Biochemist: The target is the S4 RNA-binding domain of tyrosine--tRNA ligase from Chlamydia muridarum: KRWLDVVVQLGFCSSKGEARRLIQQRGLYVNQEPLIDEQSVLDGTYLCFDRYILLSQGKKKKQVIDLN

The starting binder is a nanobody, numbered sequentially along its chain: EVQLVESGGGLVQPGGSLRLSCAASGFTDRVYIMSWVRQAPGKGLEWIGRIITNWDPEYNPSLKSLVTISRDNSKNTLYLQMNSLRAEDTATYYCAKDRLNGIVDEGSTDNIDYWGQGTTVTVSS

The two are predicted to dock like this:
Amino acid sequence: KRWLDVVVQLGFCSSKGEARRLIQQRGLYVNQEPLIDEQSVLDGTYLCFDRYILLSQGKKKKQVIDLN
Amino acid sequence: EVQLVESGGGLVQPGGSLRLSCAASGFTDRVYIMSWVRQAPGKGLEWIGRIITNWDPEYNPSLKSLVTISRDNSKNTLYLQMNSLRAEDTATYYCAKDRLNGIVDEGSTDNIDYWGQGTTVTVSS
Repeated sequence: KRWLDVVVQLGFCSSKGEARRLIQQRGLYVNQEPLIDEQSVLDGTYLCFDRYILLSQGKKKKQVIDLN
Repeated sequence: EVQLVESGGGLVQPGGSLRLSCAASGFTDRVYIMSWVRQAPGKGLEWIGRIITNWDPEYNPSLKSLVTISRDNSKNTLYLQMNSLRAEDTATYYCAKDRLNGIVDEGSTDNIDYWGQGTTVTVSS
């Protein structure tokens, strides 16, 4: 599932348009690194402790995702 | 039950340095969100910074040059290093934990569910 879809489903972004613009602007961070490609997908390589991922919008808004 | 115990406060001269510690216990998750917050006498709460387990800390921009937040995962201990202290840094310093679920905005203390008792720092000649 693409990160732009994931962040909308989580309520982190209000729309796919917002999510796409945020990624294009390098404003969406996964584990404190900016996403570059709006086609990027969530997979197991992002998991800390096989379970957690940190989302950030710039330096302002953060959400810890617990995939269990 | 989550318990947070601050230590390391005391009297320090202007220009001095001090390291505060927060001993934490009772966490049920491997990831936790911790903050340092201070309250000067007669003033409101001022958020200093936040750290999430295994990720880099974030800081209140007005205090960033003064402070460094770190942790020792082997001891479940959070630290606040303060340098070049001034009289206006006199305050009670609290260690705090945010709820893990939900969205956490920079500078917000609204998601904090546990507070330590605080440790007092006095910066005076």

All structures and binding outcomes here are computed predictions, not laboratory measurements.

The first trial makes I52N, D56E and E106D in the binder. True or false: these substitutions would favor binding.

Structural biologist: False; they are predicted to disfavor it. Neither version has a reliable placement on the target, so contacts cannot explain why. The starting sequence remains the working design.

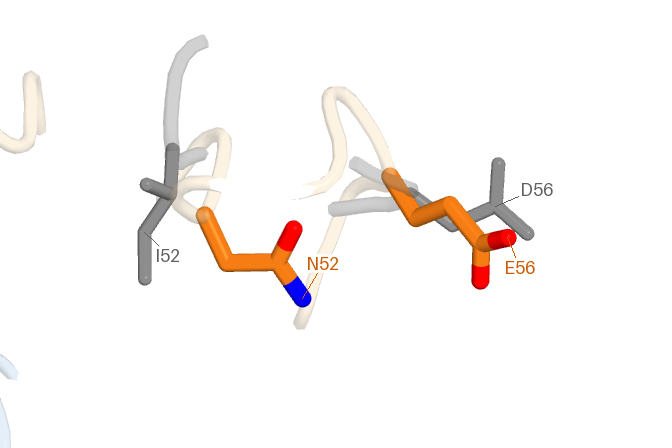
I52N and D56E, with the old binder overlaid on the new pose; old side chains are gray, new ones orange, and target residues, when close enough to appear, blue. In every panel, a dashed line is a polar contact in that particular model; the text counts only contacts that most of the models share.

Biochemist: After N54P in CDR2, how well does the binder bind?

Structural biologist: Probably better than before, and this becomes the working design. The binder now has a credible pose, with P54 against target C48 and F49. A nonpolar ring likely suits that patch better than a polar amide.

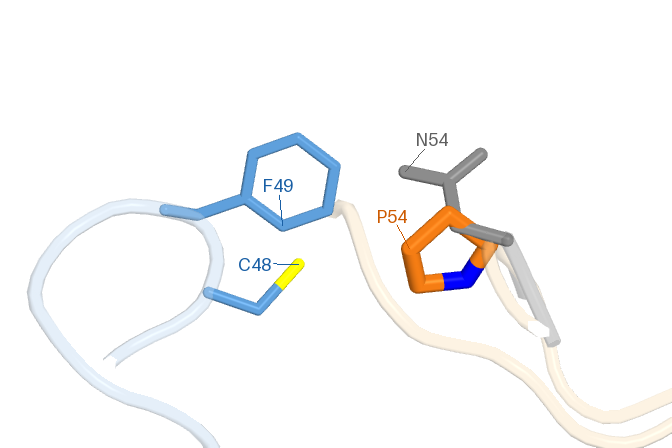
N54P with target C48 and F49.

Biochemist: What is the expected effect of V31F, D56N and V104S?

Structural biologist: Binder V31 rests against target F49, Y52 and V64, while D56 and V104 make backbone hydrogen bonds to target Q32 and K62, respectively. The trial is expected to diminish binding greatly, and the pose becomes uncertain. Phenylalanine may crowd the valine's site, though its effect is not isolated.

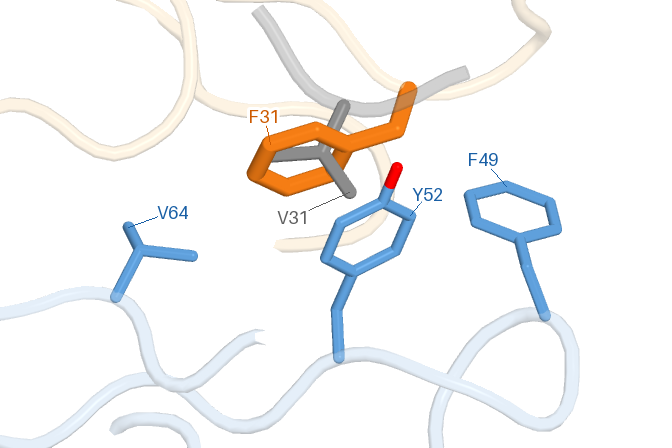
V31F with target F49, Y52 and V64.

Biochemist: Binder L100, in CDR3, lies against target V64. Does L100Y strengthen the hold?

Structural biologist: No, predicted binding gets weaker, with no dependable pose. This spot on the target's strand may accommodate leucine better than a larger ring with a polar tip.

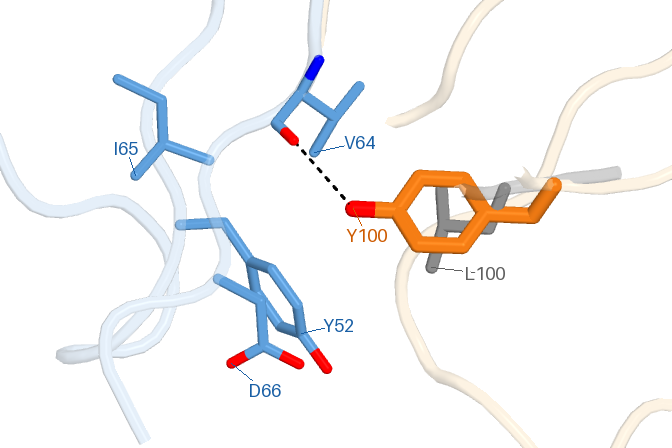
L100Y with target Y52, V64, I65 and D66.

Biochemist: True or false: G102K, I103D and E106S in CDR3 would favor binding.

Structural biologist: Binder G102 grazes target K62 and Q63, I103 packs against target K61 and Q63, and E106 touches target K59 while pairing backbones with K60. False; the set is predicted to disfavor binding, and placement becomes unreliable. Losing isoleucine's packing could contribute, but so could either other change.

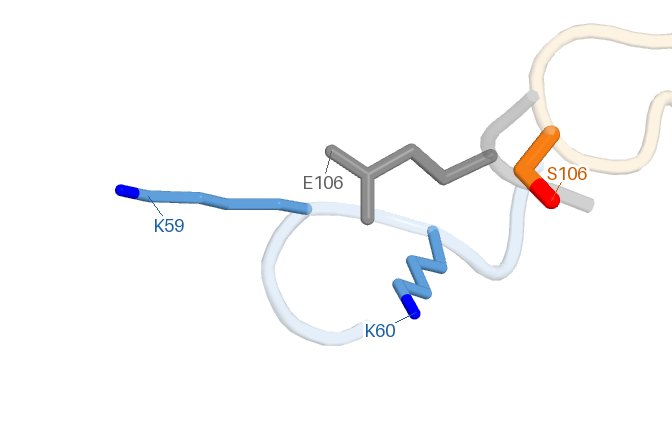
E106S with target K59 and K60.

Biochemist: Binder D29 hydrogen-bonds to target Y52, R30 leans on target F49, and E58 forms a salt bridge with target K62. After D29S, R30S and E58D, how well does it bind?

Structural biologist: Probably far less well, with no trustworthy pose. All three side chains get shorter and may lose reach, but the trial cannot single one out.

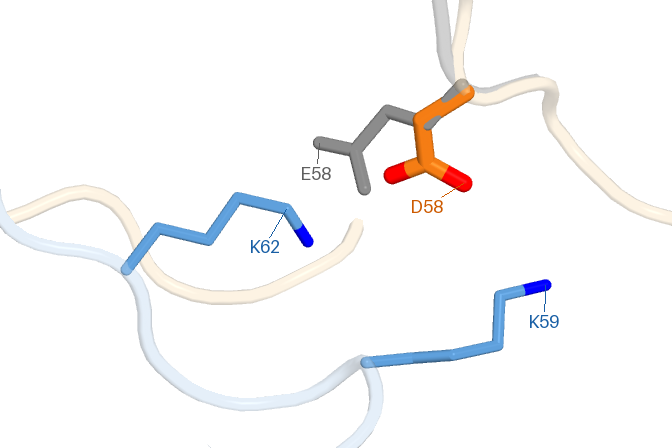
E58D with target K59 and K62, the variant overlaid on the earlier design's pose.

Biochemist: Binder Y59, in CDR2, makes no consistent contact with the target. What should I expect from Y59L?

Structural biologist: Essentially no effect on predicted binding. Leucine makes no lasting contact either, which probably explains it. The working design keeps Y59.

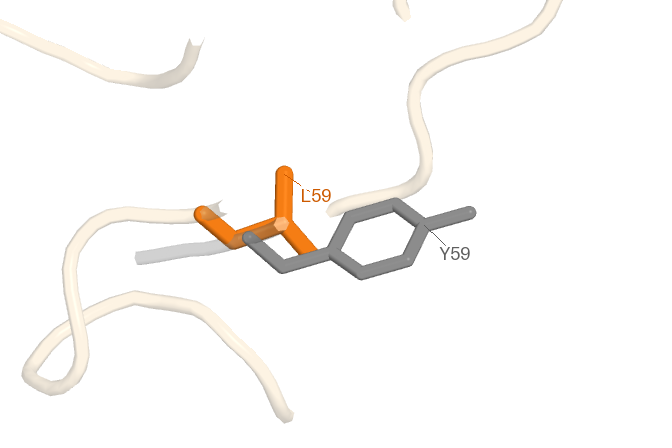
Y59L, with no target residue close enough to draw.

Biochemist: Do P54D, Y59T and G102K strengthen the hold?

Structural biologist: Of these, only binder P54 makes substantial contact, with target C48 and F49. No, modelled binding gets much weaker, and the pose is in doubt. A charge beside that nonpolar patch is a plausible cost, as is replacing the small G102 with lysine.

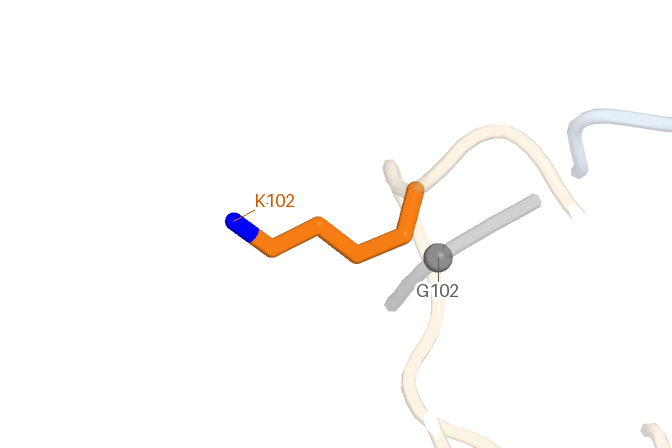
G102K, with no target residue near enough to show.

Biochemist: True or false: R30H, E58D and D105E would favor binding over the working design.

Structural biologist: Binder R30 contacts target F49, E58 pairs with target K62, and D105 skims target K60 and K61. True, by prediction, and all three carry forward. H30 keeps the F49 contact, E105 stays peripheral, and D58 forms salt bridges with target K59 as well as K62. Binder I103 also gains target F12, while P54 loses target C48. The shorter acid may sit better between the lysines, although E58D also belonged to an earlier losing set and cannot take sole credit.

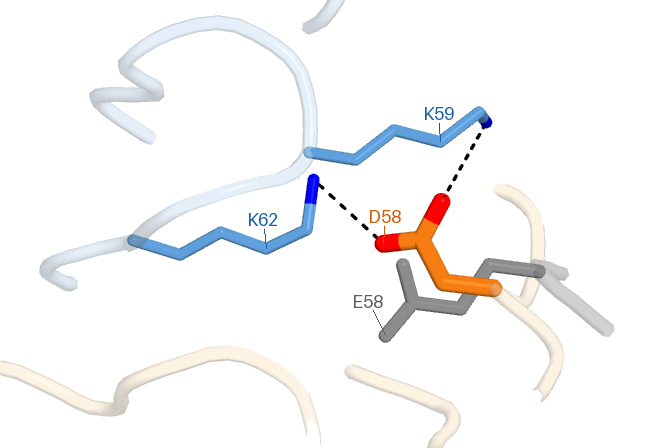
E58D with target K59 and K62.

Biochemist: Binder V31 still nestles against target F49, Y52 and V64, G102 brushes target K62 and Q63, and V104 pairs backbones with K62. After V31A, G102I and V104T, how well does it bind?

Structural biologist: Probably far less well; no convincing placement emerges. Alanine may underfill the hydrophobic site, or isoleucine may restrict the loop where glycine allowed it to bend.

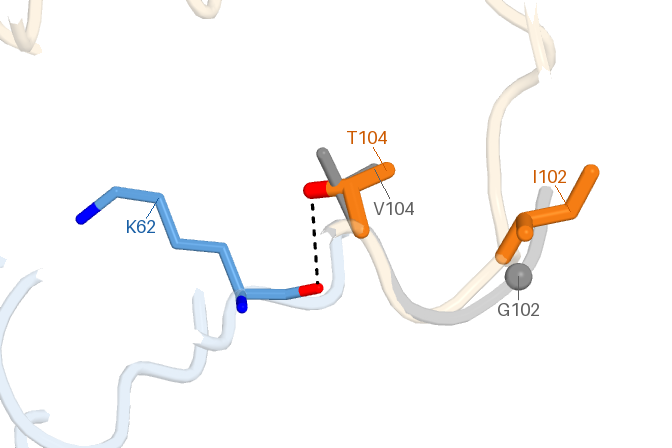
V104T and G102I with target K62.

Biochemist: Briefly, what is the expected effect of W55F, L100D and G102T?

Structural biologist: Binder W55 spreads across target N31, Q32, C48, I53 and L54, L100 meets target V64, and G102 makes only glancing contact. Binding is expected to diminish greatly. F55 loses target I53, D100 makes no stable contact, and T102 remains marginal. Binder D29 also loses its bond to target Y52. Reduced hydrophobic coverage may outweigh the new packing of binder I52 on target L54 and binder V104 on target K62.

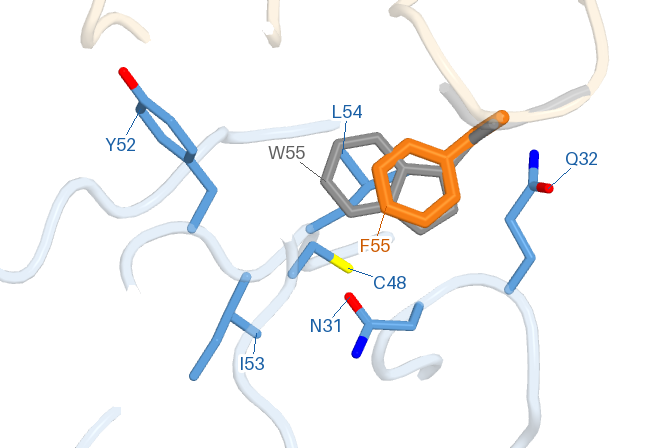
W55F with target N31, Q32, C48, Y52, I53 and L54.

Biochemist: Binder H30, in CDR1, sits against target F49. Does H30I strengthen the hold?

Structural biologist: No, predicted binding stays roughly where it was, so H30 stays. Isoleucine also packs against F49, though binder D29 loses its hydrogen bond to target Y52. That phenylalanine seems to accept quite different neighbors.

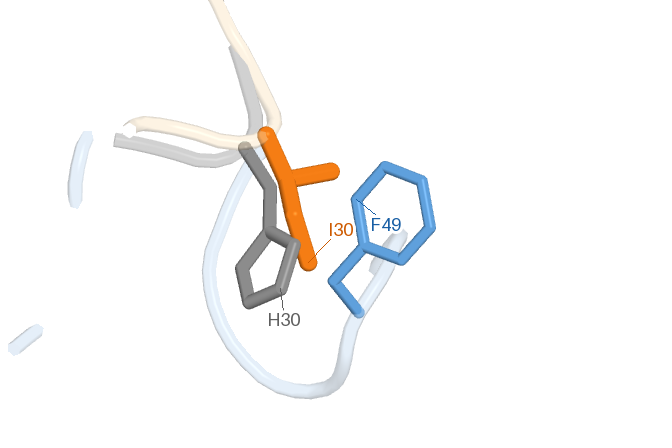
H30I with target F49.

Biochemist: True or false: I52P, D56Y and E106Q would favor binding.

Structural biologist: Binder I52 touches target K62, D56 has a backbone hydrogen bond to target Q32, and E106 lies along target K59 and K60. False; the set is predicted to disfavor binding. The backbone bonds survive, P52 adds target L54, and Y56 packs against Q32, but Q106 loses its packing against K60. Binder V31 also loses target V64, and binder D29 approaches the like-charged target D66. Those costs may outweigh the packing gained here and elsewhere.

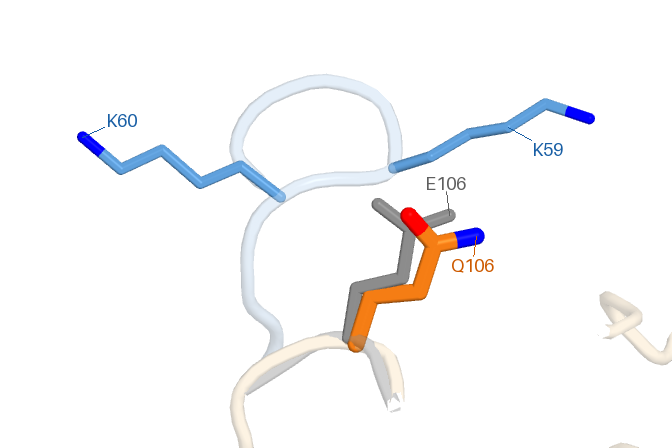
E106Q with target K59 and K60.

Biochemist: Binder I52 rests on target K62, P54 on target F49, and V104 pairs backbones with target K62. After I52V, P54L and V104N, how well does it bind?

Structural biologist: Probably better, and this becomes the working design. Binder V52 now meets target L54, the new leucine covers target F49, and N104 preserves the backbone pairing. Binder I33 gains packing against target V64, and binder H30 and R50 gain hydrogen bonds to target Y52 and K59. Meanwhile, binder D29 and D56 lose their bonds to target Y52 and Q32, and W55 loses target I53. The loops may settle into a better overall fit, with no single substitution shown to be responsible.

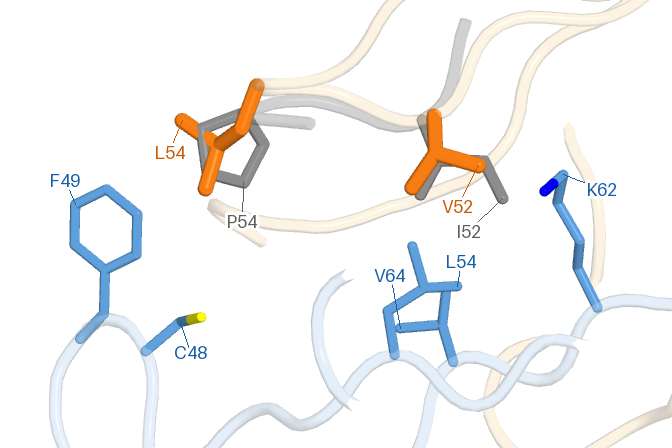
I52V and P54L with target C48, F49, L54, K62 and V64.

Biochemist: Binder N101 makes hydrogen bonds to target Q63, V64 and D66, each involving backbone atoms. What is the expected effect of N101W?

Structural biologist: It is expected to diminish binding greatly, leaving no reliable pose. A bulky indole probably cannot reproduce asparagine's close polar fit along the strand.

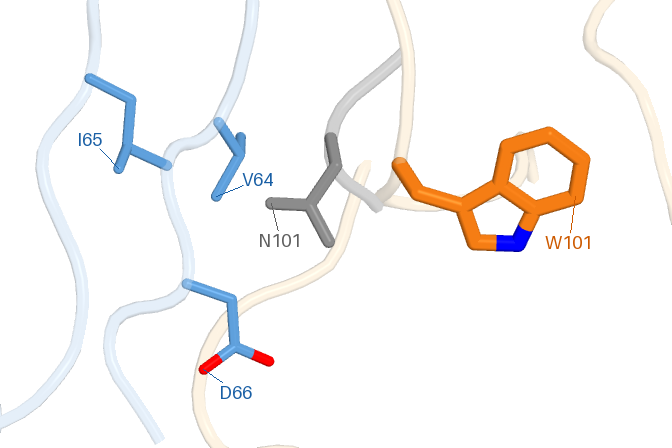
N101W with target V64, I65 and D66.

Biochemist: Binder D98, in CDR3, has no persistent target contact. Does D98E strengthen the hold?

Structural biologist: No, computed binding gets much weaker, and placement becomes uncertain. Interface contacts do not explain this. Aspartate might support the loop's shape in a way the longer glutamate cannot.

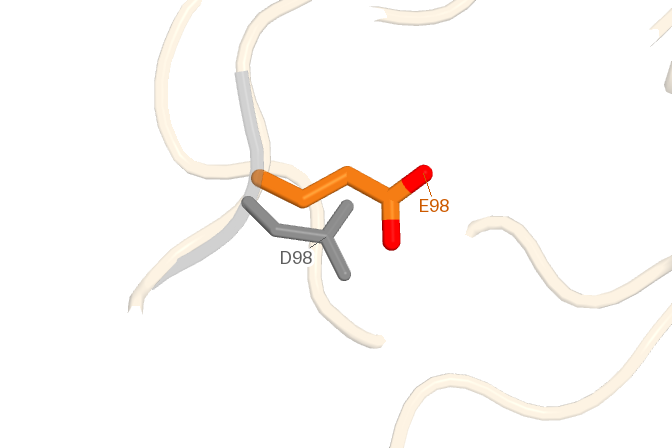
D98E, with no target residue close enough to draw.

Biochemist: True or false: H30S, L100T and N101L would favor binding.

Structural biologist: Binder H30 engages target F49 and Y52, L100 lies against target V64 and D66, and N101 hydrogen-bonds along that same strand. False; the set is predicted to disfavor binding strongly, with no clear pose. Serine and threonine offer less packing surface, and leucine's side chain cannot hydrogen-bond, so each could contribute.

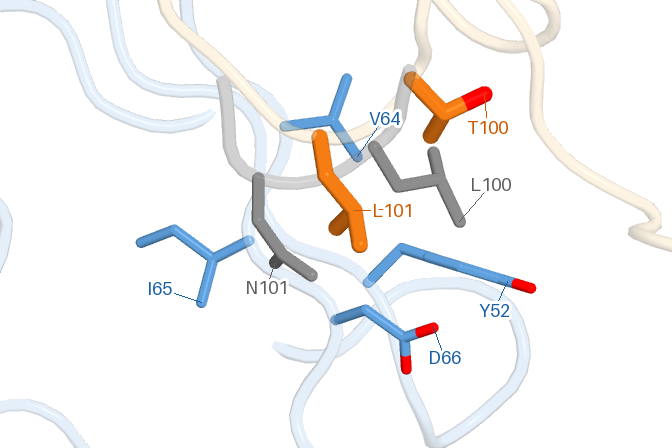
N101L and L100T with target Y52, V64, I65 and D66.

Biochemist: After Y32V, G102P and E105L, how well does the binder bind?

Structural biologist: The existing residues only graze the target: Y32 at its V64, G102 at its K62 through V64, and E105 at its K60 and K61. The variant probably binds far less well, and its pose is unresolved. Such light contacts explain little, though proline could distort the binder's backbone between N101 and N104.

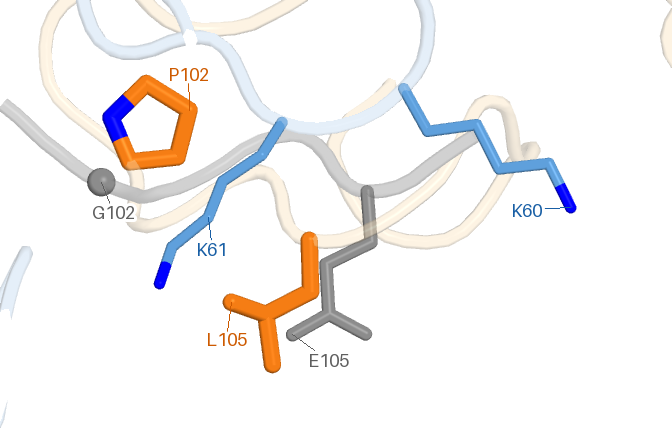
E105L and G102P with target K60 and K61.

Biochemist: Binder W55 covers target N31, Q32, C48 and L54, while L100 and N101 hold the target's strand around V64. Do W55N, L100Y and N101W strengthen the hold?

Structural biologist: No, predicted binding gets much weaker, without a credible placement. L100Y and N101W were each unfavorable alone, and removing the broad ring at 55 may add to the cost.

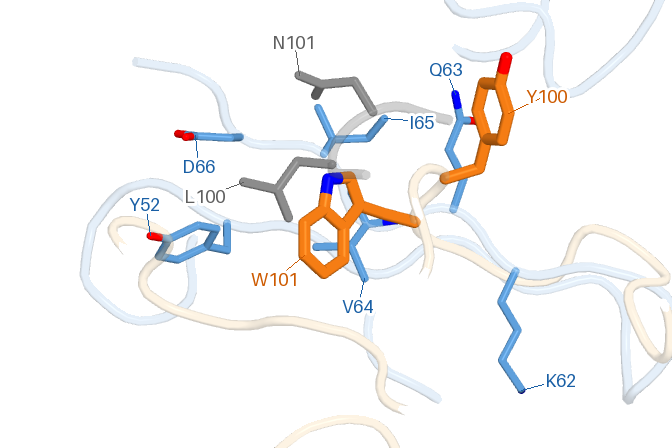
N101W and L100Y with target Y52 and K62 through D66, the variant overlaid on the earlier design's pose.

Biochemist: Which design ranks highest overall?

Structural biologist: The one carrying R30H, I52V, P54L, E58D, V104N and D105E on the N54P background. It has a confidently modelled interface and far better predicted binding than the start: EVQLVESGGGLVQPGGSLRLSCAASGFTDHVYIMSWVRQAPGKGLEWIGRIVTLWDPDYNPSLKSLVTISRDNSKNTLYLQMNSLRAEDTATYYCAKDRLNGINEEGSTDNIDYWGQGTTVTVSS

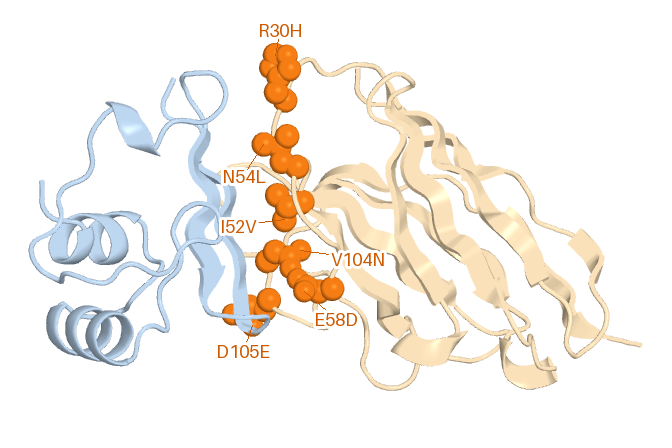
The final complex, with the target pale blue, the binder pale orange, and side chains that differ from the start as orange spheres.

Biochemist: What does this target want from a binder?

Structural biologist: The predictions favor a CDR3 running along the target's K60 to D66 strand, with binder positions 101, 104 and 106 pairing backbone to backbone. Asparagine suits 101 and leucine suits 100, while 104 can pair as valine or asparagine. Binder I103 adds packing against target K61 and Q63.

Around the target's F49, Y52, L54 and V64, they favor nonpolar binder side chains: valine at 31 and 52, proline or leucine at 54, and a broad tryptophan at 55. Position 30 accepts histidine or isoleucine, and an acid at 58 complements target K59 and K62. Several of these preferences rest on grouped substitutions and remain tentative.

The predictions argue most directly against large aromatics at binder 100 and 101, and against lengthening D98. Keeping G102 also looks prudent, since every trial replacing it fared worse, though none changed it alone.